The target is a Toprim domain-containing protein from Archaea.

Target sequence: MDKQERFEVAAKALAEARELNREEEMPILVEGKRDARALTALGFQGPIVLVNQGRPLSEVIAKLIESYSQKIILLMDWDRTGGRLQKEFRERLISLDRPIDESLRKTLSIVLTPESRVVEALYKMADLLKPIIDVHDRDGADEPLLP

Starting minibinder sequence: MIADEDFTAEDVNRQLAENDNVLVVKEQYARKARKILSREGYAISEIIRREDGNVVYRVIRLDQ

All structures and binding changes described here are computed predictions, not measurements.

The first variant changes binder Asp63 to Lys, at a loop position with no stable target contact. Per the model, this probably impairs recognition of the target. Lys63 finds no lasting partner either, although binder Arg31 and Arg34 gain salt bridges to target Glu23 and Glu25, respectively. The contacts do not explain the loss, and the starting design is retained.

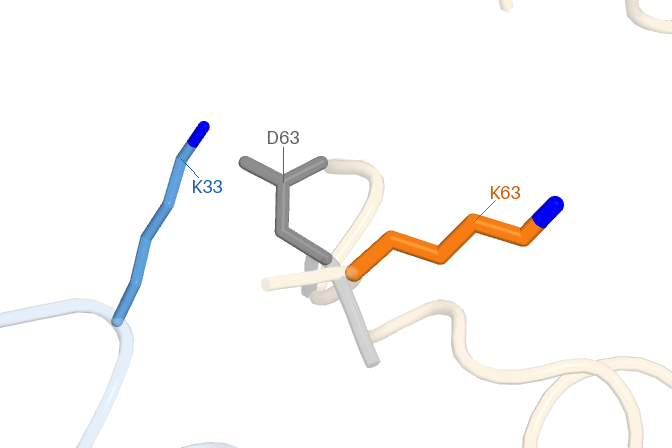
Asp63 to Lys beside target Lys33, with the old side chain gray, the new one orange and the target blue. Dashes in these pictures mark polar contacts in a single prediction; only those that persist from model to model count as bonds in the text.

Binder Leu62 to Gln alters the neighboring loop residue, which rests against Ala36, Arg37 and Thr40 of a target helix. The variant is predicted to grip the target less firmly than the starting design. Gln62 keeps only the contact with Arg37, suggesting that a polar amide covers this helical surface less well than a branched hydrocarbon.

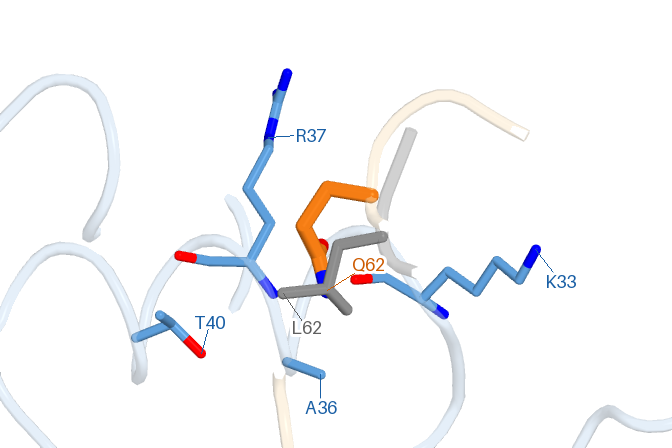
Leu62 to Gln, with target Lys33, Ala36, Arg37 and Thr40.

The next variant combines Lys35 to Ala, in the binder's second helix, with Asp63 to Asn. Lys35 forms a salt bridge with target Glu143, while Asp63 has no regular partner. The pair is expected to leave the binder binding less tightly. Ala35 only grazes target Gln45 and Glu143, as Asn63 does target Arg37. The missing salt bridge is a plausible cause, but the mutations are not tested separately.

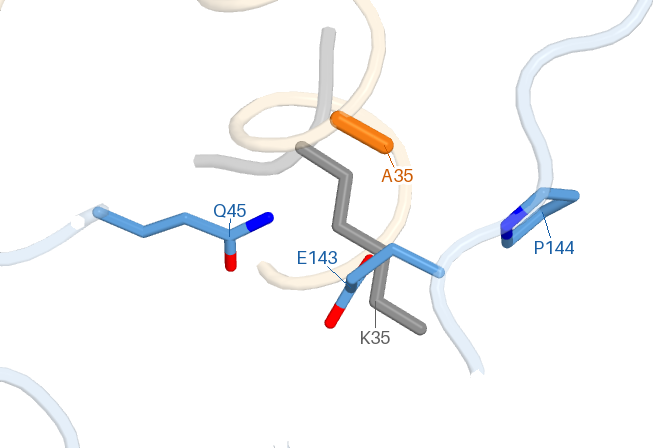
Lys35 to Ala, with target Gln45, Glu143 and Pro144.

Glu46 to Asp and Ile60 to Leu alter the binder's second and third strands. Glu46 lies against target Lys63, forms a salt bridge with it and hydrogen-bonds to target Ser67; Ile60 contacts target Lys33 and Leu50. Were the binder to take on both, the predicted result would be a loss of binding. Asp46 keeps the hydrogen bond but loses Lys63, while Leu60 retains the same partners. Either the shorter acid or the altered branching could be responsible.

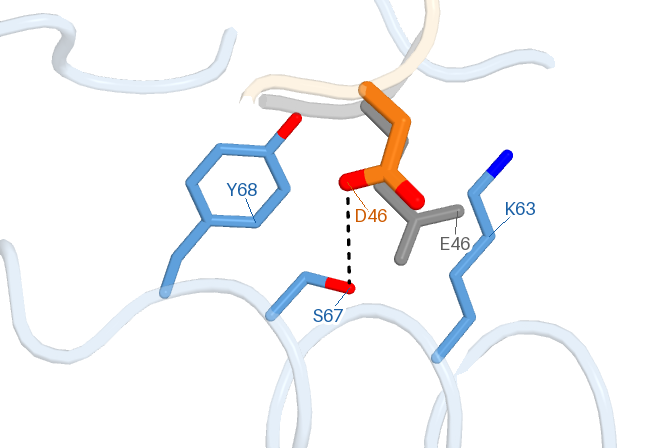
Glu46 to Asp, with target Lys63, Ser67 and Tyr68.

Binder Arg39 to Leu replaces a second-helix residue that leans on target Leu145. According to the model, recognition probably suffers. Leu39 scarcely reaches Leu145, and binder Ile44 loses its packing against target Pro47. Although leucine is more hydrophobic, arginine's length may be what spans this gap.

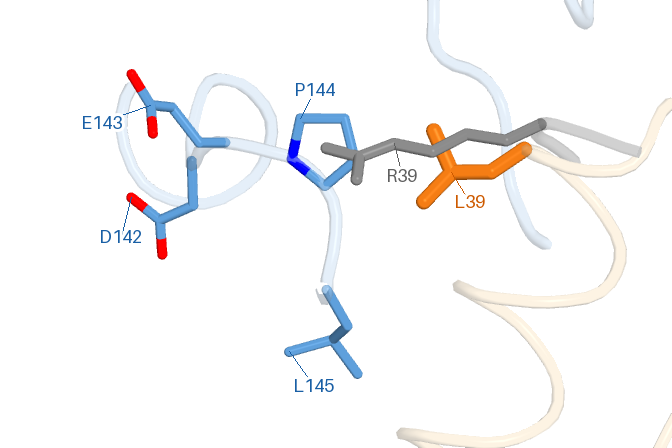
Arg39 to Leu, with target Asp142, Glu143, Pro144 and Leu145.

Binder Arg34 to Asp is paired with Ile44 to Met. Arg34, in the second helix, lightly touches target Glu25 and Gln45; Ile44, in the second strand, sits against target Pro47 and shares a backbone hydrogen bond with target Ile48. The resulting binder has a weaker predicted grip. Its pose shifts, with Asp34 hydrogen-bonding to target Tyr68 and the Met44 backbone pairing with target Ile48 and Leu50. Binder Ser45 and Ile47 lose contacts with target Tyr68 and Glu25, respectively. The rearrangement apparently costs more than it returns, though neither mutation can be singled out.

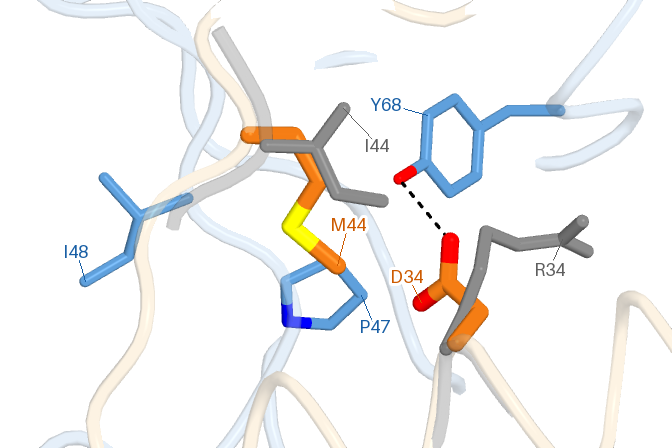
Ile44 to Met and Arg34 to Asp, with target Pro47, Ile48 and Tyr68 and the old binder laid onto the new pose.

Binder Arg49 to Phe replaces a second-strand residue that forms a salt bridge with target Glu25. The variant is expected to bind far less tightly. The model cannot place it reliably, so no new contacts can be described. An aromatic ring may be a poor substitute for a flexible cation beside this acidic residue.

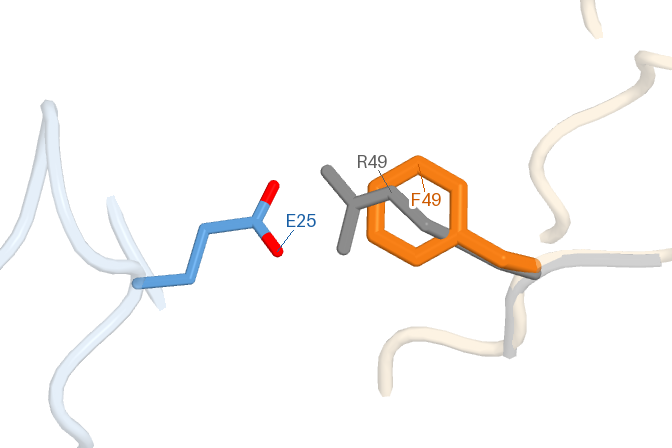
Arg49 to Phe, laid onto the earlier design's pose, with target Glu25.

Binder Arg34 to Asn returns to the helix position that brushes target Glu25 and Gln45. Adopting it would bring a large computed loss of binding. Again, no dependable pose emerges. Both replacements of Arg34 remove a positive charge near Glu25, which may matter, but such light contacts do not explain the size of this loss.

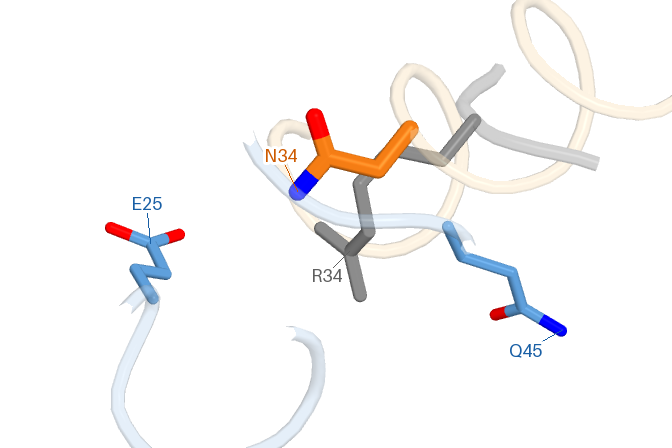
Arg34 to Asn, with target Glu25 and Gln45.

Gln64 to Glu, still on the starting design, changes the binder's last residue, which just reaches target Arg37. Per the model, this probably enhances recognition. Glu64 makes only glancing contact with target Lys33. Elsewhere, binder Arg31 gains a salt bridge to target Glu23, and binder Arg34 hydrogen-bonds to the backbone of target Arg22 and settles against target Glu25. Binder Ser45 and Arg49 lose their bonds to target Tyr68 and Glu25, respectively. An acid may suit the basic target helix nearby, although the benefit could be indirect. The variant becomes the best design so far, and Glu64 is carried forward.

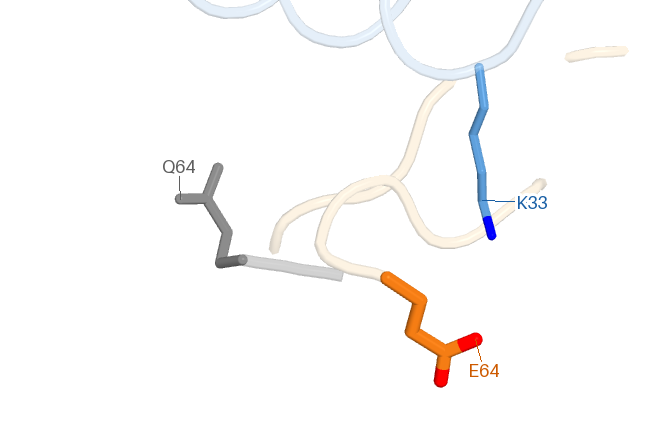
Gln64 to Glu, with target Lys33 and the old binder laid onto the new pose.

Binder Ile44 to Leu alters the strand residue that contacts target Pro47 and pairs with the backbone of target Ile48. This yields a binder predicted to hold less firmly than the best design so far. Leu44 keeps the backbone bond but lies against target Gly46 instead of Pro47, and binder Ile47 loses its hold on target Tyr68. Isoleucine's beta branch, which leucine and methionine both lack, may help seat the strand.

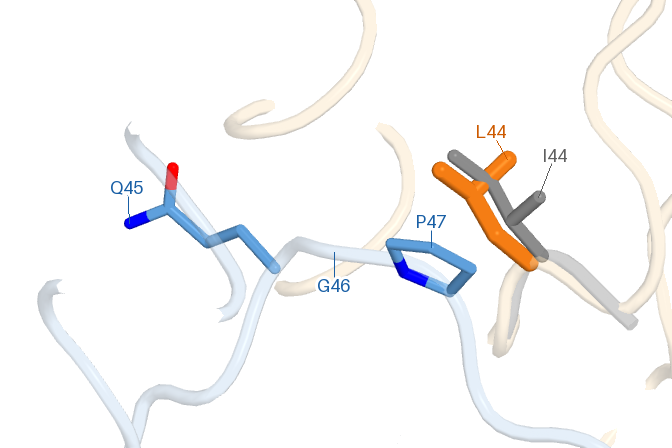
Ile44 to Leu, with target Gln45, Gly46 and Pro47.

Ile47 to Tyr and Arg50 to Tyr fall on the same binder strand. Ile47 contacts target Glu25, Pro47 and Tyr68, with a backbone hydrogen bond to the last, and Arg50 forms a salt bridge with Glu25. Together they are expected to leave binding far weaker. Tyr47 still touches Glu25 and Tyr68 but loses Pro47 and the backbone bond, while Tyr50 has no persistent partner. Poor accommodation of a ring and loss of the charge pair could both contribute.

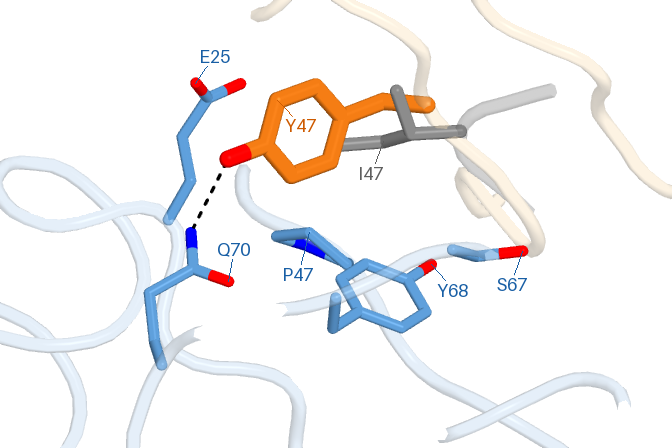
Ile47 to Tyr, with target Glu25, Pro47, Ser67, Tyr68 and Gln70.

Binder Ile47 to Lys changes only the residue lodged among target Glu25, Pro47 and Tyr68. The modelled result is a loss of binding. Lys47 gains a salt bridge to Glu25 and a backbone hydrogen bond to target Ser67, but binder Arg50 loses its own bridge to Glu25, and neither Lys47 nor binder Ile44 now covers Pro47. The mutation seems to exchange one charge pair for another while giving up nonpolar packing.

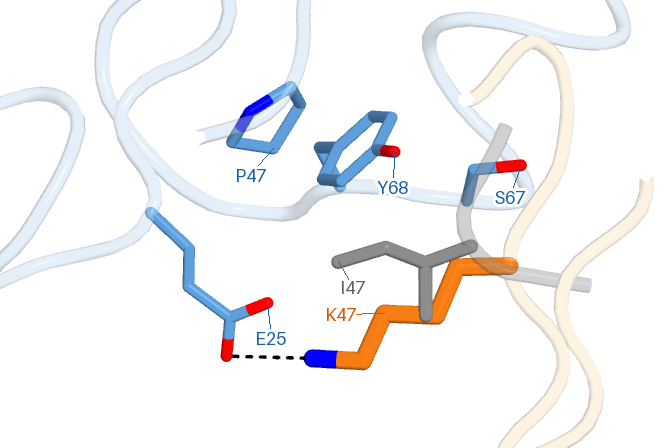
Ile47 to Lys, with target Glu25, Pro47, Ser67 and Tyr68.

Binder Glu46 to Phe replaces the acid that lies along target Lys63 and pairs with its charge. The model indicates that recognition is probably impaired. Phe46 rests on target Lys63 and Ser67 but cannot form a salt bridge, and binder Arg34 loses contacts with target Arg22 and Glu25. Aromatic packing apparently does not make up for a polar interaction here.

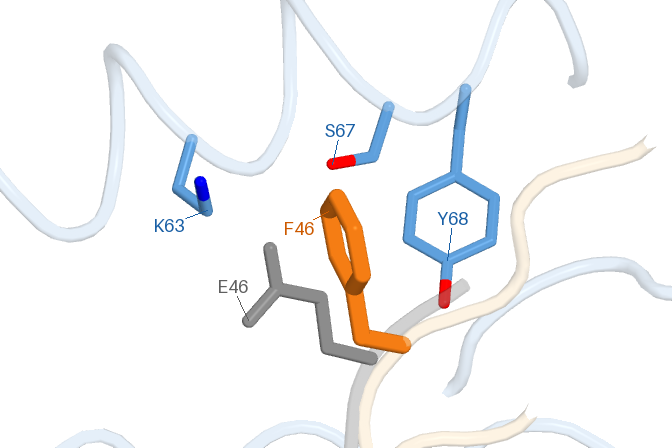
Glu46 to Phe, with target Lys63, Ser67 and Tyr68.

Binder Ser38 to Gln comes with Tyr57 to Lys. Ser38, in the second helix, skims target Thr40, Phe44 and Gln45, while Tyr57, in the third strand, hydrogen-bonds to target Glu25. The variant is predicted to grip far less firmly. Gln38 meets Thr40 and bonds to its backbone, but Lys57 makes no lasting contact, and binder Arg31 loses its salt bridge to target Glu23. Removal of the tyrosine may be the larger cost, although it is not isolated.

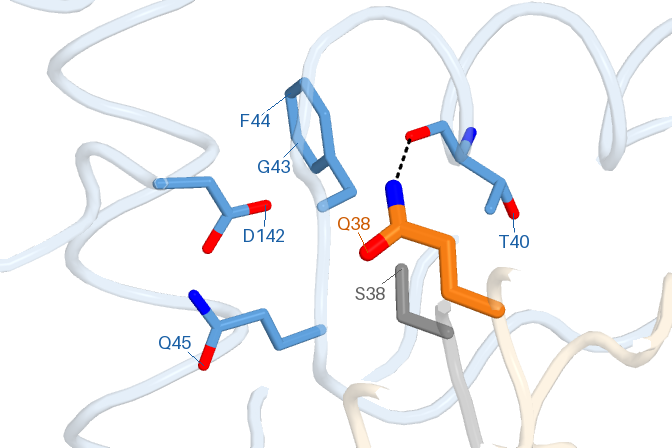
Ser38 to Gln, with target Thr40, Gly43, Phe44, Gln45 and Asp142.

Binder Ser38 to Arg changes the same small residue near target Thr40, Phe44 and Gln45, this time alone. The mutation is expected to leave the binder binding more tightly. Arg38 lies against target Thr40 and Gly43, hydrogen-bonds to the Thr40 backbone and forms a salt bridge with target Asp142. Its reach and charge apparently outweigh any repulsion from nearby target Lys130. Arg38 joins Glu64 in the best design so far.

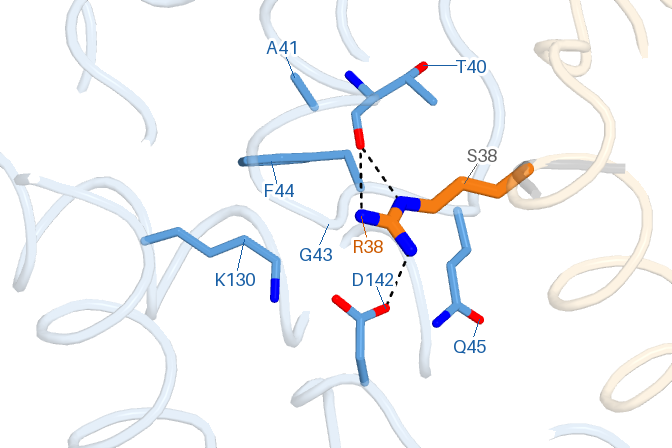
Ser38 to Arg, with target Thr40, Gly43, Lys130 and Asp142 among the residues drawn.

Leu16 to Ala, in the binder's first helix, is combined with Gly41 to Leu, in a loop; neither original residue touches the target consistently. Were the binder to take on both, the predicted result would be improved binding. Ala16 remains without a partner, whereas Leu41 meets target Leu145. Binder Arg38 also gains packing against target Gln45 and Leu145 and a hydrogen bond to the backbone of target Glu143. The new hydrophobic contact is a plausible explanation, but a contribution from Ala16 cannot be excluded. Both mutations are kept.

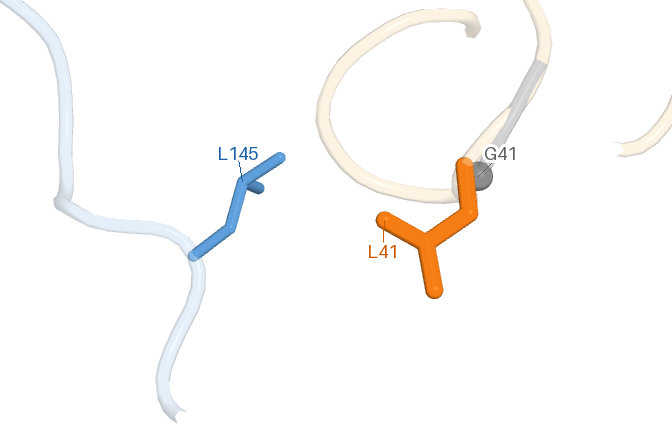
Gly41 to Leu, with target Leu145.

Binder Glu46 to Tyr and Tyr57 to Phe replace, respectively, the salt-bridge partner of target Lys63 and a hydrogen-bond partner of target Glu25. Per the model, they probably impair recognition severely. Tyr46 spreads over target Val49, Lys63, Ser67 and Tyr68, while Phe57, lacking the hydroxyl, has no stable contact. Broader packing seems not to compensate for the lost polar bonds, whose separate importance is unresolved.

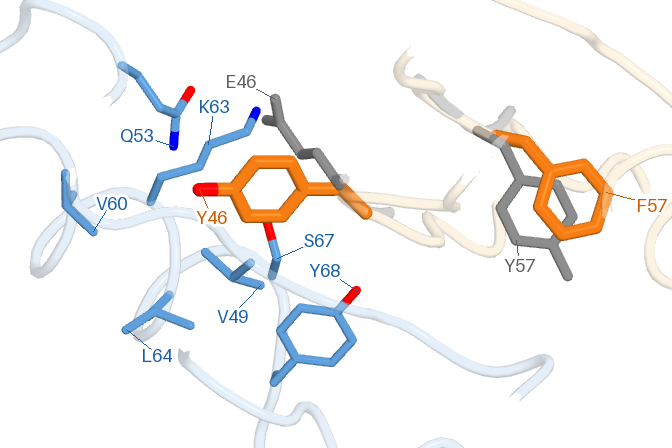
Glu46 to Tyr and Tyr57 to Phe, with target residues including Val49, Lys63, Ser67 and Tyr68.

Binder Glu46 to Asp, now alone, shortens the acid paired with target Lys63. This yields a binder predicted to grip about as firmly as the best design so far. Asp46 loses the salt bridge but touches Lys63 and hydrogen-bonds to target Tyr68, which may compensate. This hints that Ile60 to Leu caused the earlier loss when the two were combined, although the background has since changed. Glu46 is retained.

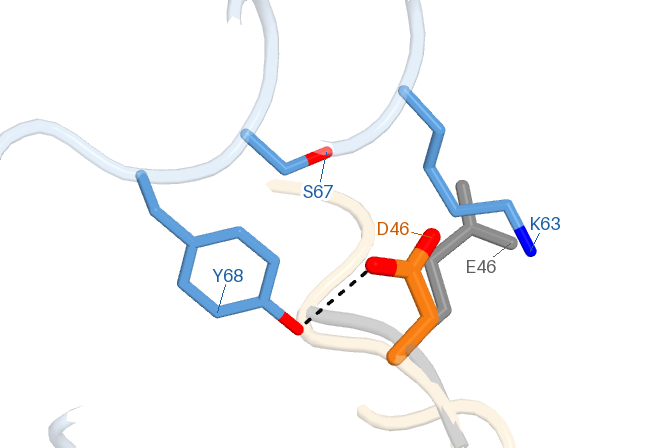
Glu46 to Asp, with target Lys63, Ser67 and Tyr68.

The best design overall carries Leu16 to Ala, Ser38 to Arg, Gly41 to Leu and Gln64 to Glu. It is predicted to bind far better than the starting design, with a confidently modelled interface.

Final sequence: MIADEDFTAEDVNRQAAENDNVLVVKEQYARKARKILRRELYAISEIIRREDGNVVYRVIRLDE

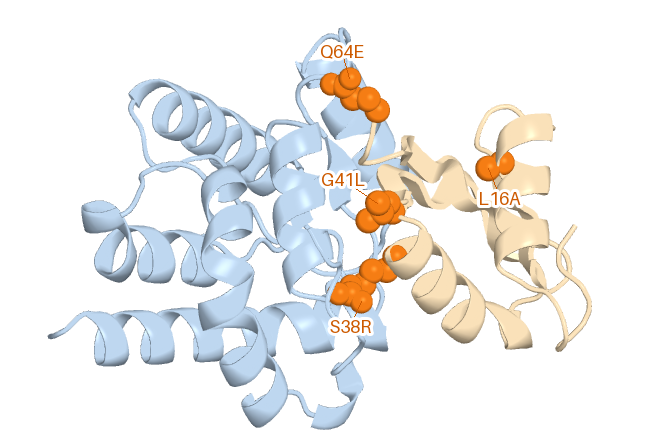
The final complex, with the target pale blue, the binder pale orange and side chains that differ from the start as orange spheres.

Against this target, the predictions favor a binder strand that pairs with the backbone of target Ile48, with isoleucines at binder positions 44 and 47 covering target Pro47. Further aliphatic contacts extend the interface: binder Ile60 on target Leu50, binder Leu62 on the helix bearing target Ala36, Arg37 and Thr40, and binder Leu41 on target Leu145, the last tested only alongside Ala16.

They also favor long, positive side chains facing the target's acids. Binder Arg31 pairs with target Glu23, binder Arg34 and Arg50 with target Glu25, and binder Arg38 and Arg39 with target Asp142. Binder Tyr57 offers Glu25 a hydrogen bond, and both variants lacking it fare far worse, although each carries another mutation. Acids suit binder position 46, beside target Lys63, and position 64, near target Lys33.

The predictions argue against shortening binder Arg34 or Arg39, replacing the isoleucines at 44 and 47, making position 62 polar, or putting aromatic rings in place of the second strand's charged residues. Even binder Asp63, which has no stable contact, is best left in place on the present evidence.